User: The surface this binder covers, on molybdenum cofactor guanylyltransferase from Alphaproteobacteria, is mostly loops, with helices alongside. The binder is a 63-residue minibinder.

Target: MGNQIGCVLLAGGLARRMGGGDKGLKTVQGKPIIERVLETITPQVGPLVINANGDGARFAHLGHEVVGDSVEGFVGPLAGVLAGMDHLVGQCEWILSVPTDTPFLPDDLVTRLKEPLDEGNKIVMAHSGGFDHPVVALWSMDLREELRKALIEEEMRKLKQWIKRYPHASVEWETDPLDPFFNANRPEDIAGL

Starting design: QQRPMTEEEYERAQRIFERLVRRLKRAPPARRRRYARQIEDFLALLFERYEGGGDPFAELFAQ

Predicted starting complex, target first:
Amino acid sequence: MGNQIGCVLLAGGLARRMGGGDKGLKTVQGKPIIERVLETITPQVGPLVINANGDGARFAHLGHEVVGDSVEGFVGPLAGVLAGMDHLVGQCEWILSVPTDTPFLPDDLVTRLKEPLDEGNKIVMAHSGGFDHPVVALWSMDLREELRKALIEEEMRKLKQWIKRYPHASVEWETDPLDPFFNANRPEDIAGL
Amino acid sequence: QQRPMTEEEYERAQRIFERLVRRLKRAPPARRRRYARQIEDFLALLFERYEGGGDPFAELFAQ
Repeated sequence: MGNQIGCVLLAGGLARRMGGGDKGLKTVQGKPIIERVLETITPQVGPLVINANGDGARFAHLGHEVVGDSVEGFVGPLAGVLAGMDHLVGQCEWILSVPTDTPFLPDDLVTRLKEPLDEGNKIVMAHSGGFDHPVVALWSMDLREELRKALIEEEMRKLKQWIKRYPHASVEWETDPLDPFFNANRPEDIAGL
Repeated sequence: QQRPMTEEEYERAQRIFERLVRRLKRAPPARRRRYARQIEDFLALLFERYEGGGDPFAELFAQ
């Protein structure tokens, strides 16, 4: 059945920022950062969708299906994870979430995140520099309806608060030469590398 | 909106750049294109964020 790892690229926040003079799709060597992310992730996953709300035409050149949030009135990364789960249900048992603004993602991301899956974990997130990165995580598709309930009935918004309900693990990457999970859209100074 | 790097930011950027270059010089052939691209991406981020960007490092990368 679906034994590949699915992927949802979380572009929802990026889409909102592009509408108002946002630095949204920063370029690196004339290429948007989202394209760097896709180059790194596409070889590691099976079916991939881009989660964004509004006019998906702005991502049409990337060659991947664009899907909006499954639930109205909710914003944030959990809604994007659910959208990816809803679109890819029946195609995979695990879905990877990644943000669109992490240009240094490792080429062993999926291989490493899968390591603790045989320990009964339902969620595995990336860790580096002393911090968890819950937007970069593997999620069991079994959680799909519980996530929907959490968003709608509990108005859950915080990734780590929801993750704590389930068996979960973190996988650590070194930050030498730099932090692979550095987020290029945050205005933090170089110290965050 | 750009501003100059502080001395501490400059020193950290220089250490990161040196580590990236060292990794590239030691890289197996299969990894070299990727590691070079990461140096380019790092310099581009400095260019976008700071006045003068990665200019102090540009000649080192071109070598």

How do they meet?

Expert: All structures and binding effects here come from computation, not measurement. The binder's first helix lies along target Asp176, Pro177, Ala191 and Leu193. Its second crosses target Val28, Arg36, Phe104 and Asp107. Each trial makes substitutions in the baseline, the best binder so far.

User: Does asparagine in place of Gln38, with alanine in place of Arg49, improve complementarity?

Expert: No, predicted binding is about the same, so the baseline stays. Asn38 rests on target Phe104 as glutamine does. Ala49 trades a hydrogen bond to the backbone of target Arg186 for packing against Pro187, suggesting that bond is dispensable.

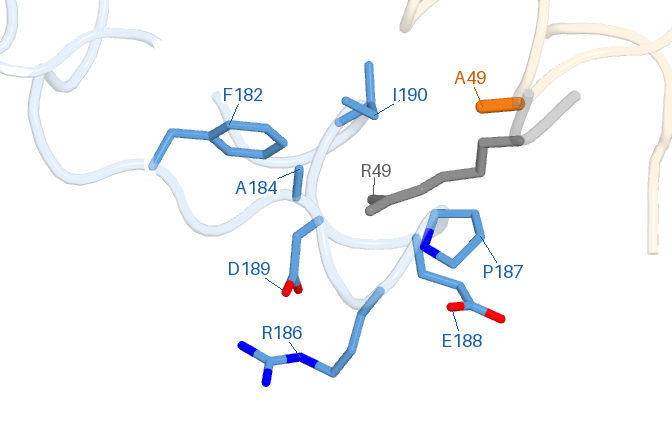
Alanine in place of Arg49 near target Arg186 and Pro187, with the old side chain gray, the new one orange and target residues blue. These views use one predicted model apiece and draw its polar contacts as dashes; the text counts only contacts that most of the models share.

User: Compared with the baseline, does glutamine in place of Glu48, with alanine in place of Arg49, improve binding?

Expert: Yes, predicted binding improves, and both carry forward. Glu48 only grazes target Thr27, whereas Gln48 hydrogen-bonds to its backbone, perhaps because an amide can donate where a carboxylate cannot. Ala49 again meets target Pro187. Since it also appears in the previous, neutral pair, Gln48 is the likelier contributor.

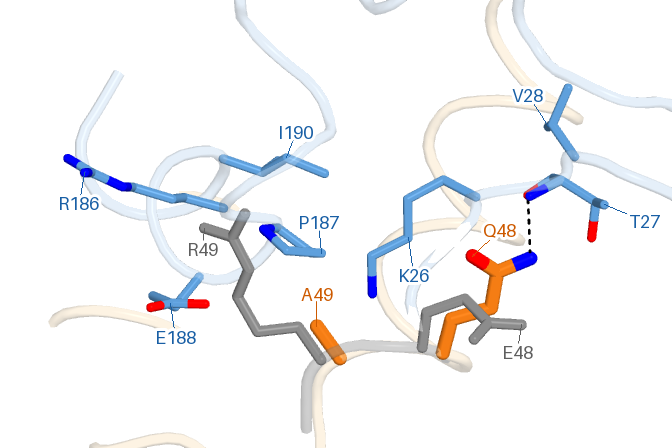
Glutamine in place of Glu48 and alanine in place of Arg49, with target Thr27, Arg186 and Pro187.

User: Does arginine in place of Glu9, with tyrosine in place of Arg34, enhance affinity?

Expert: No, predicted affinity is greatly diminished, and no reliable pose emerges. In the baseline, Glu9 touches target Ala191, while Arg34 forms a salt bridge with target Asp107 and a hydrogen bond to the Leu105 backbone. Tyrosine cannot supply that charge, but the reversed charge at position 9 may also matter.

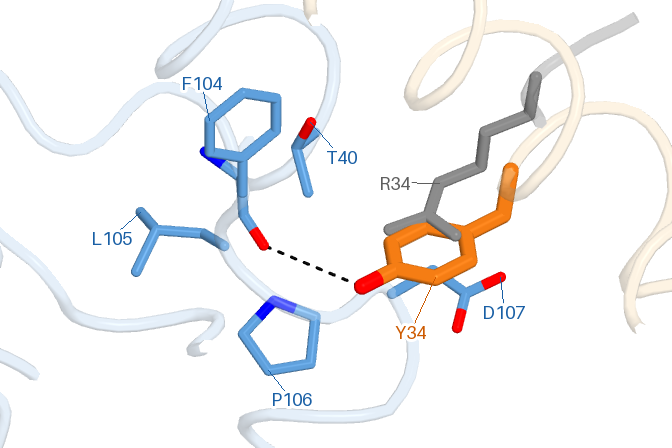
Tyrosine in place of Arg34, with target Leu105 and Asp107.

User: Would you expect methionine in place of Gln38, with glycine in place of Ala44, to help engagement?

Expert: Yes, it should help, and the pair joins the baseline. Met38 keeps target Phe104 and also reaches Leu178, plausibly suiting these nonpolar neighbours. Gly44, like alanine, only brushes target Val28 and Gln29. Elsewhere, binder Arg23 gains a salt bridge with target Asp176.

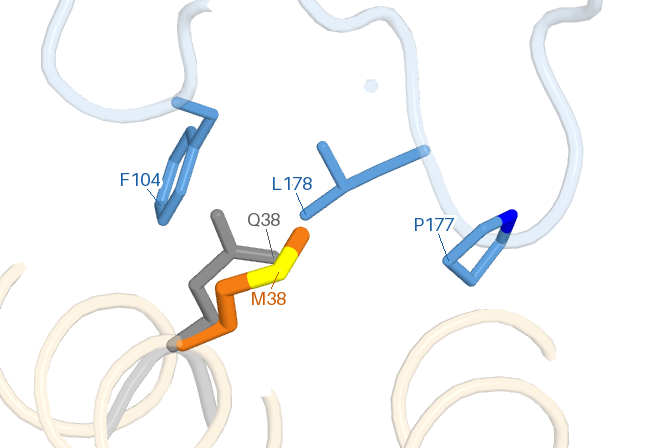
Methionine in place of Gln38, with target Phe104 and Leu178.

User: Does glycine in place of Met38, with tyrosine in place of Asp41, give a better fit?

Expert: No, predicted binding worsens sharply, leaving no trustworthy pose. Glycine removes the side chain lying on target Phe104 and Leu178. Tyrosine gives up Asp41's salt bridge with target Arg36 and may crowd the space beside Val28 and Phe104. Either could be responsible.

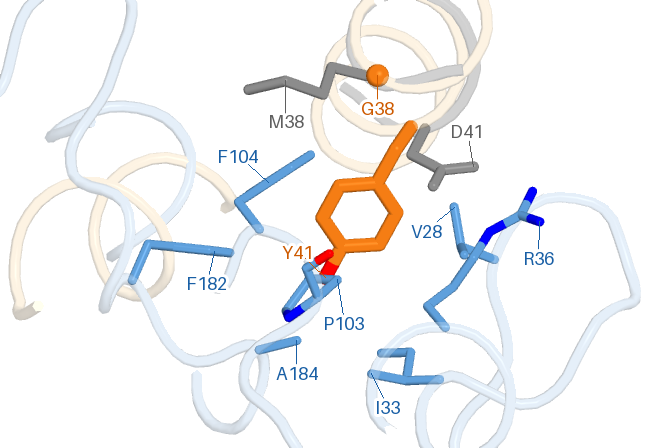
Glycine in place of Met38 and tyrosine in place of Asp41, laid onto the earlier pose beside target Val28, Arg36 and Phe104.

User: Is binding improved by methionine in place of Leu20 and histidine in place of Arg34?

Expert: No, predicted binding declines, so neither is kept. Met20 touches target Pro177 just as leucine does. His34 holds no lasting contact here, so losing arginine's links to target Leu105 and Asp107 is the likelier cost.

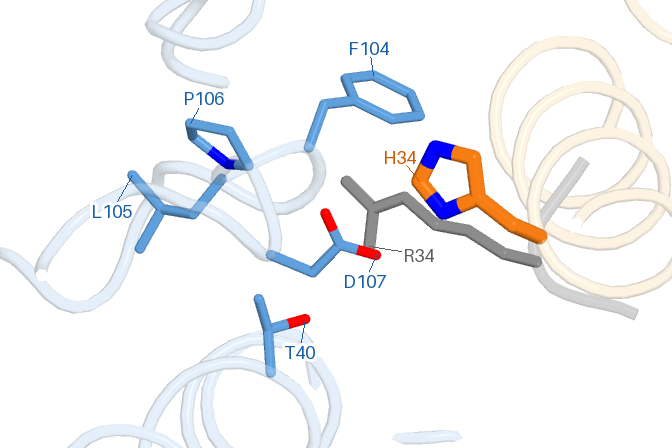
Histidine in place of Arg34, with target Leu105 and Asp107.

User: Does histidine in place of Arg34, with isoleucine in place of Asp41, raise affinity?

Expert: Yes, predicted affinity is enhanced, and both are kept. Ile41 gives up the salt bridge with target Arg36 but packs against Arg36, Pro103 and Phe104, while binder Glu40 takes over the charge pairing. His34 now rests on target Pro106 and Asp107. Given the previous trial, nonpolar packing at position 41 probably drives the gain, though it is never tested alone.

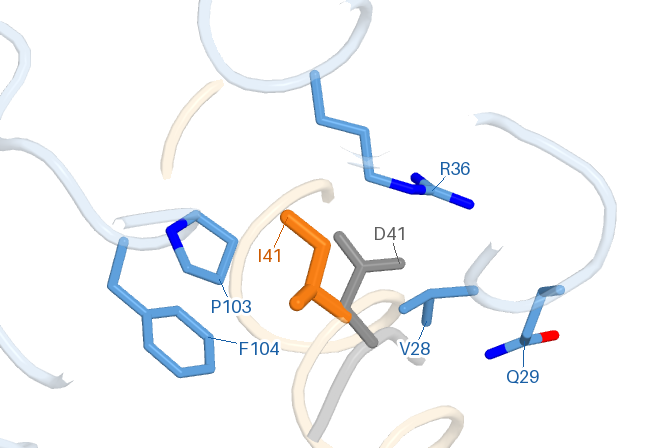
Isoleucine in place of Asp41, with target Arg36, Pro103 and Phe104.

User: Should glycine in place of Ala30, with asparagine in place of Met38, help the binder engage?

Expert: No, it is predicted to hinder engagement, and the baseline stands. The shorter Asn38 keeps target Phe104 but loses Leu178. Position 30 has no stable target contact either way, although glycine could loosen the second helix.

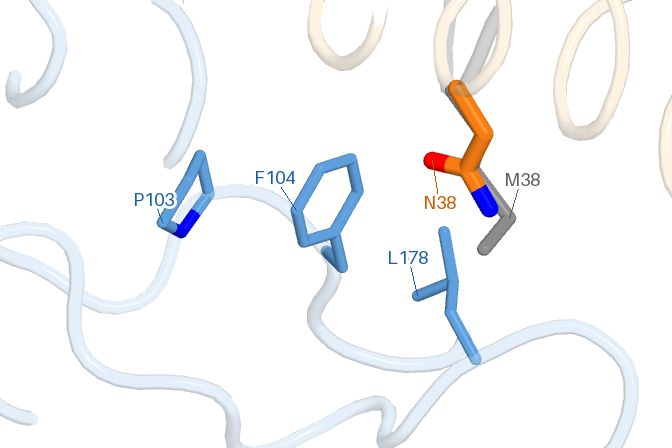
Asparagine in place of Met38, with target Phe104 and Leu178.

User: Does complementarity improve with phenylalanine in place of Ala13, alanine in place of Arg37 and asparagine in place of Met38?

Expert: Yes, predicted binding improves, and all three enter the baseline. Phe13 newly grazes target Ile190 and Ala191, Ala37 drops a salt bridge with target Glu39, and Asn38 again loses Leu178. Binder His34 gains a hydrogen bond to the target's Leu105 backbone. These contacts do not clearly explain the gain, and asparagine's mixed showing argues against crediting it.

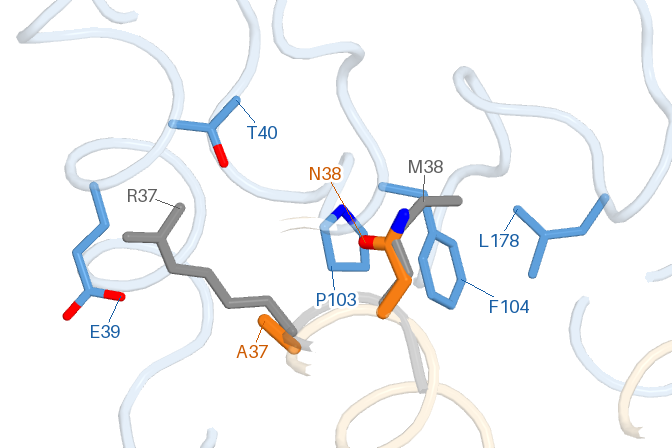
Alanine in place of Arg37 and asparagine in place of Met38, with target Glu39, Phe104 and Leu178.

User: Against that baseline, do valine in place of Leu46 and asparagine in place of Ala62 improve binding?

Expert: No, predicted binding is on a par, and neither is adopted. Val46 scarcely reaches target Ile190, which leucine packs against, but binder Phe42 picks up that contact and may compensate. Position 62, in the third helix, has no steady hold on the target.

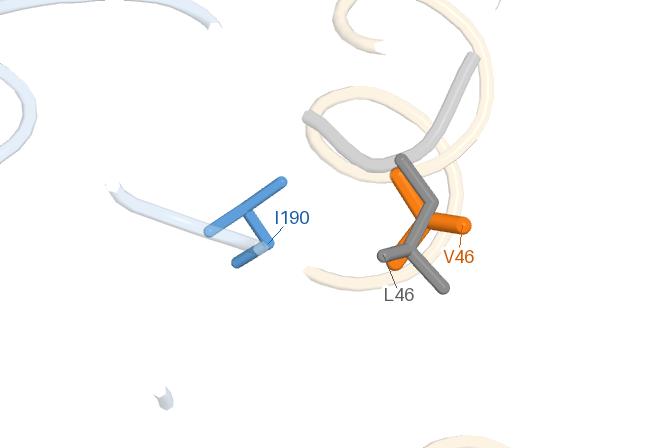
Valine in place of Leu46, with target Ile190.

User: Is affinity enhanced by glutamate in place of Arg12 and phenylalanine in place of Glu40?

Expert: No, predicted affinity falls steeply, with no dependable pose. Arg12 hydrogen-bonds to the backbone of target Ala191 and Leu193, a donor role glutamate cannot fill. Glu40 contacts target Gln29 and pairs with Arg36, and phenylalanine lacks the charge for that pairing. The two losses cannot be separated.

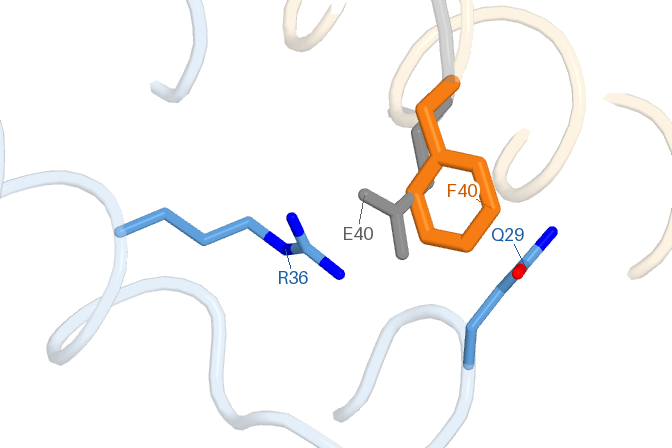
Phenylalanine in place of Glu40, with target Gln29 and Arg36.

User: Would phenylalanine in place of Tyr50, glutamate in place of Ala58 and arginine in place of Glu59 help engagement?

Expert: No, predicted engagement seems unaffected, so the baseline holds. In a binder loop, Phe50 packs against target Ile190, which tyrosine only skims, suggesting the hydroxyl is unneeded. Positions 58 and 59 form no lasting target contacts before or after.

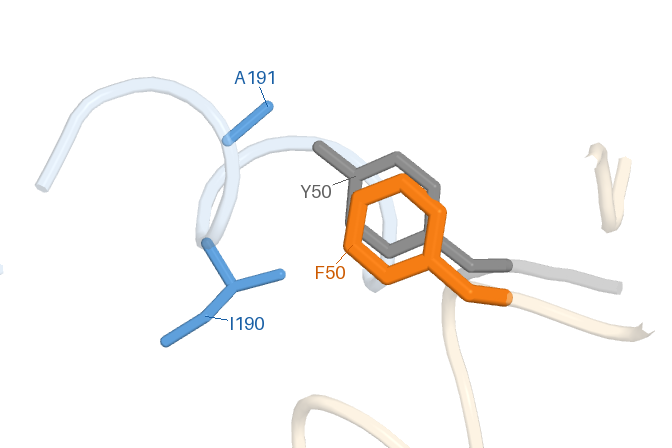
Phenylalanine in place of Tyr50, with target Ile190 and Ala191.

User: Does valine in place of Glu9, with valine in place of Leu45, improve the interface?

Expert: No, predicted binding is far worse and the pose shifts. Leu45 spans target Val28, Phe104 and Ile190; Val45 keeps Val28 and meets Phe182 but loses the other two. Val9 loses only a faint touch on target Ala191. Binder Arg12, Glu40 and Gln48 each lose a hydrogen bond, so leucine's reach may be what seats the helix.

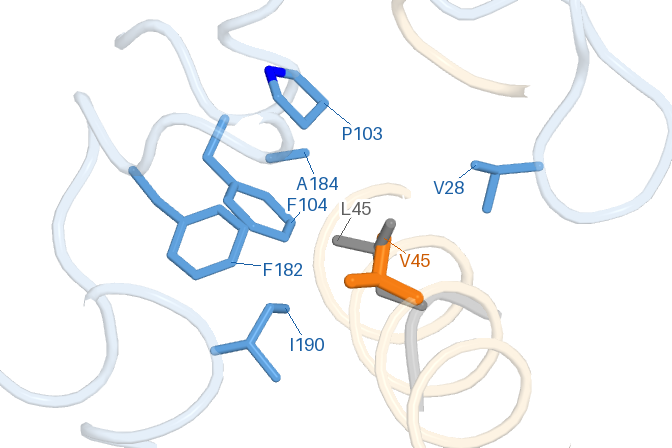
Valine in place of Leu45, with target Val28, Phe104, Phe182 and Ile190.

User: Does methionine in place of Leu20, with glutamate in place of Asp55, bind better than the baseline?

Expert: No, predicted binding is level, and the baseline is unchanged. Met20 preserves leucine's packing on target Pro177 and Leu178, while position 55 stays without a stable contact. This supports the idea that methionine was not the problem in its earlier trial.

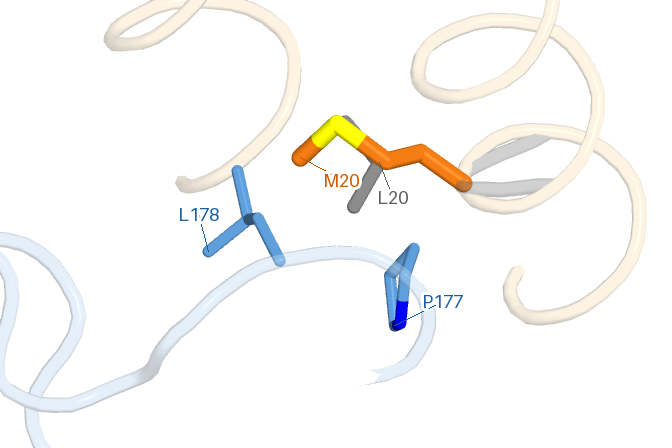
Methionine in place of Leu20, with target Pro177 and Leu178.

User: Does leucine in place of Arg19, with methionine in place of Arg23, show enhanced affinity?

Expert: No, computed affinity is much diminished, and the binder finds no convincing pose. Both arginines lie against target Pro177, and Arg19 forms a salt bridge with Asp176. Nonpolar replacements leave that acidic loop without its charge partner, a likely cost.

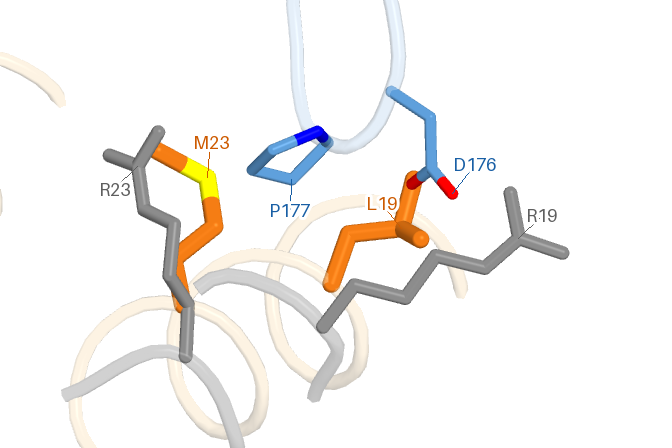
Leucine in place of Arg19 and methionine in place of Arg23, laid onto the earlier pose beside target Asp176 and Pro177.

User: Would you expect phenylalanine in place of Ile16, with asparagine in place of Arg19, to help?

Expert: No, it should hinder engagement badly, and the pose is again uncertain. Ile16 fits against target Leu178 and Leu193, where a ring may be too bulky. Asn19 cannot form the salt bridge with target Asp176. Both variants lacking Arg19 fare poorly, though each carries another substitution.

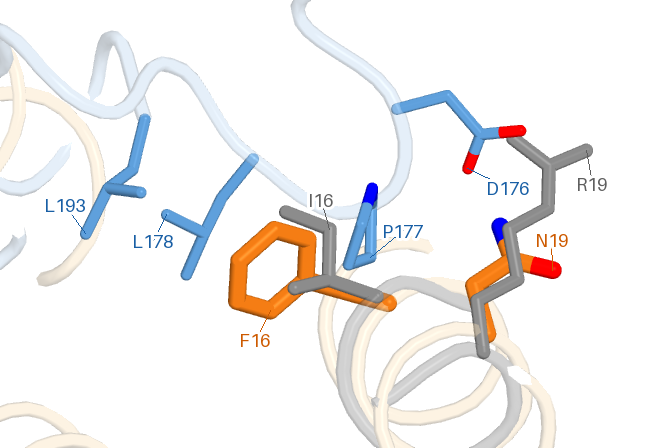
Phenylalanine in place of Ile16 and asparagine in place of Arg19, laid onto the earlier pose beside target Asp176, Leu178 and Leu193.

User: Does lysine in place of Arg12, with glutamate in place of Tyr50, improve complementarity?

Expert: No, predicted binding worsens greatly. Lys12 touches target Leu193 but makes neither of arginine's backbone hydrogen bonds, so positive charge alone may not suffice. Glu50 loses tyrosine's light contact with target Ile190 and Ala191, and binder Leu45 also lets go of Ile190.

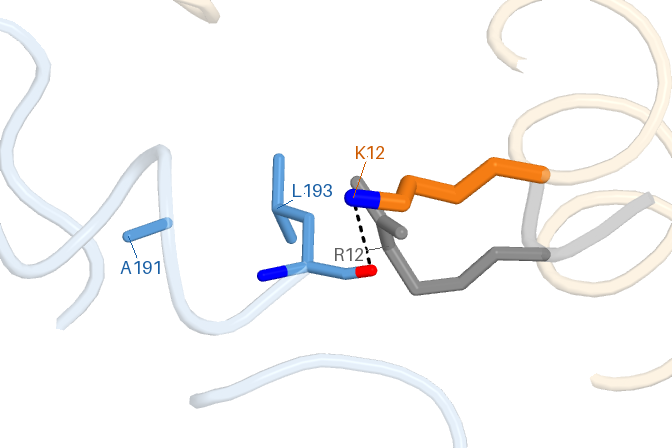
Lysine in place of Arg12, with target Ala191 and Leu193.

User: Is binding better with valine in place of Arg3 and asparagine in place of His34?

Expert: No, predicted binding declines markedly. His34 packs against target Thr40 and Asp107 and hydrogen-bonds to the Leu105 backbone, whereas the smaller Asn34 only brushes all three. Val3 loses just a marginal contact with target Ala191, making position 34 the likelier cause.

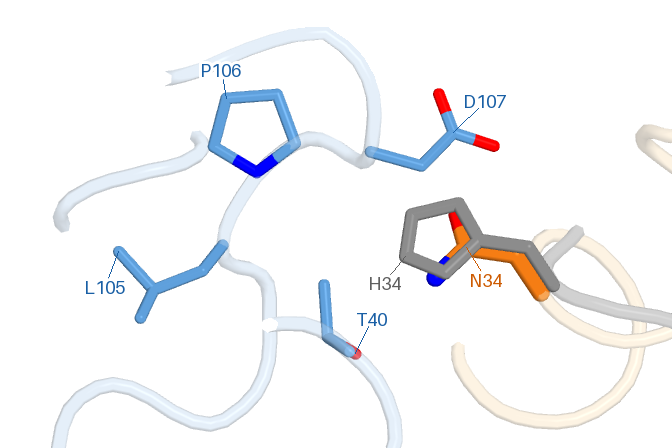
Asparagine in place of His34, with target Thr40, Leu105 and Asp107.

User: Which design comes out best overall?

Expert: The one from the ninth trial, predicted to bind far better than the start, with a confidently modelled interface. It carries Phe13, His34, Ala37, Asn38, Ile41, Gly44, Gln48 and Ala49.

Final design: QQRPMTEEEYERFQRIFERLVRRLKRAPPARRRHYAANIEIFLGLLFQAYEGGGDPFAELFAQ

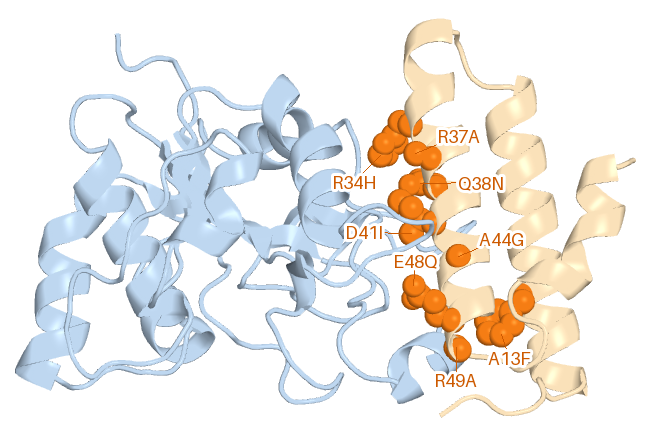
The whole final complex, with the target pale blue, the binder pale orange and side chains that differ from the start as orange spheres.

User: What does this target want from a binder?

Expert: The predictions favor a nonpolar centre ringed by polar contacts, though grouped substitutions make each assignment an inference. Binder Ile41, Phe42 and Leu45 cover target Phe104 and its neighbours, while Ile16 and leucine or methionine at 20 cover target Leu178. Position 38 accepts an amide or methionine.

Around the rim, they favor binder Arg12 for the target backbone at Ala191 and Leu193, Arg19 for target Asp176, Glu40 for target Arg36, and Gln48 for the target's Thr27 backbone. Binder Arg31, never varied, pairs with target Asp107 and Asp108. Position 34 suits arginine, or histidine alongside Ile41, while the tested third-helix positions seem tolerant.

They disfavor replacing Arg12 or Arg19, shortening Leu45, aromatic rings at 16, 40 or 41, tyrosine or asparagine at 34, glycine at 38 and glutamate at 50.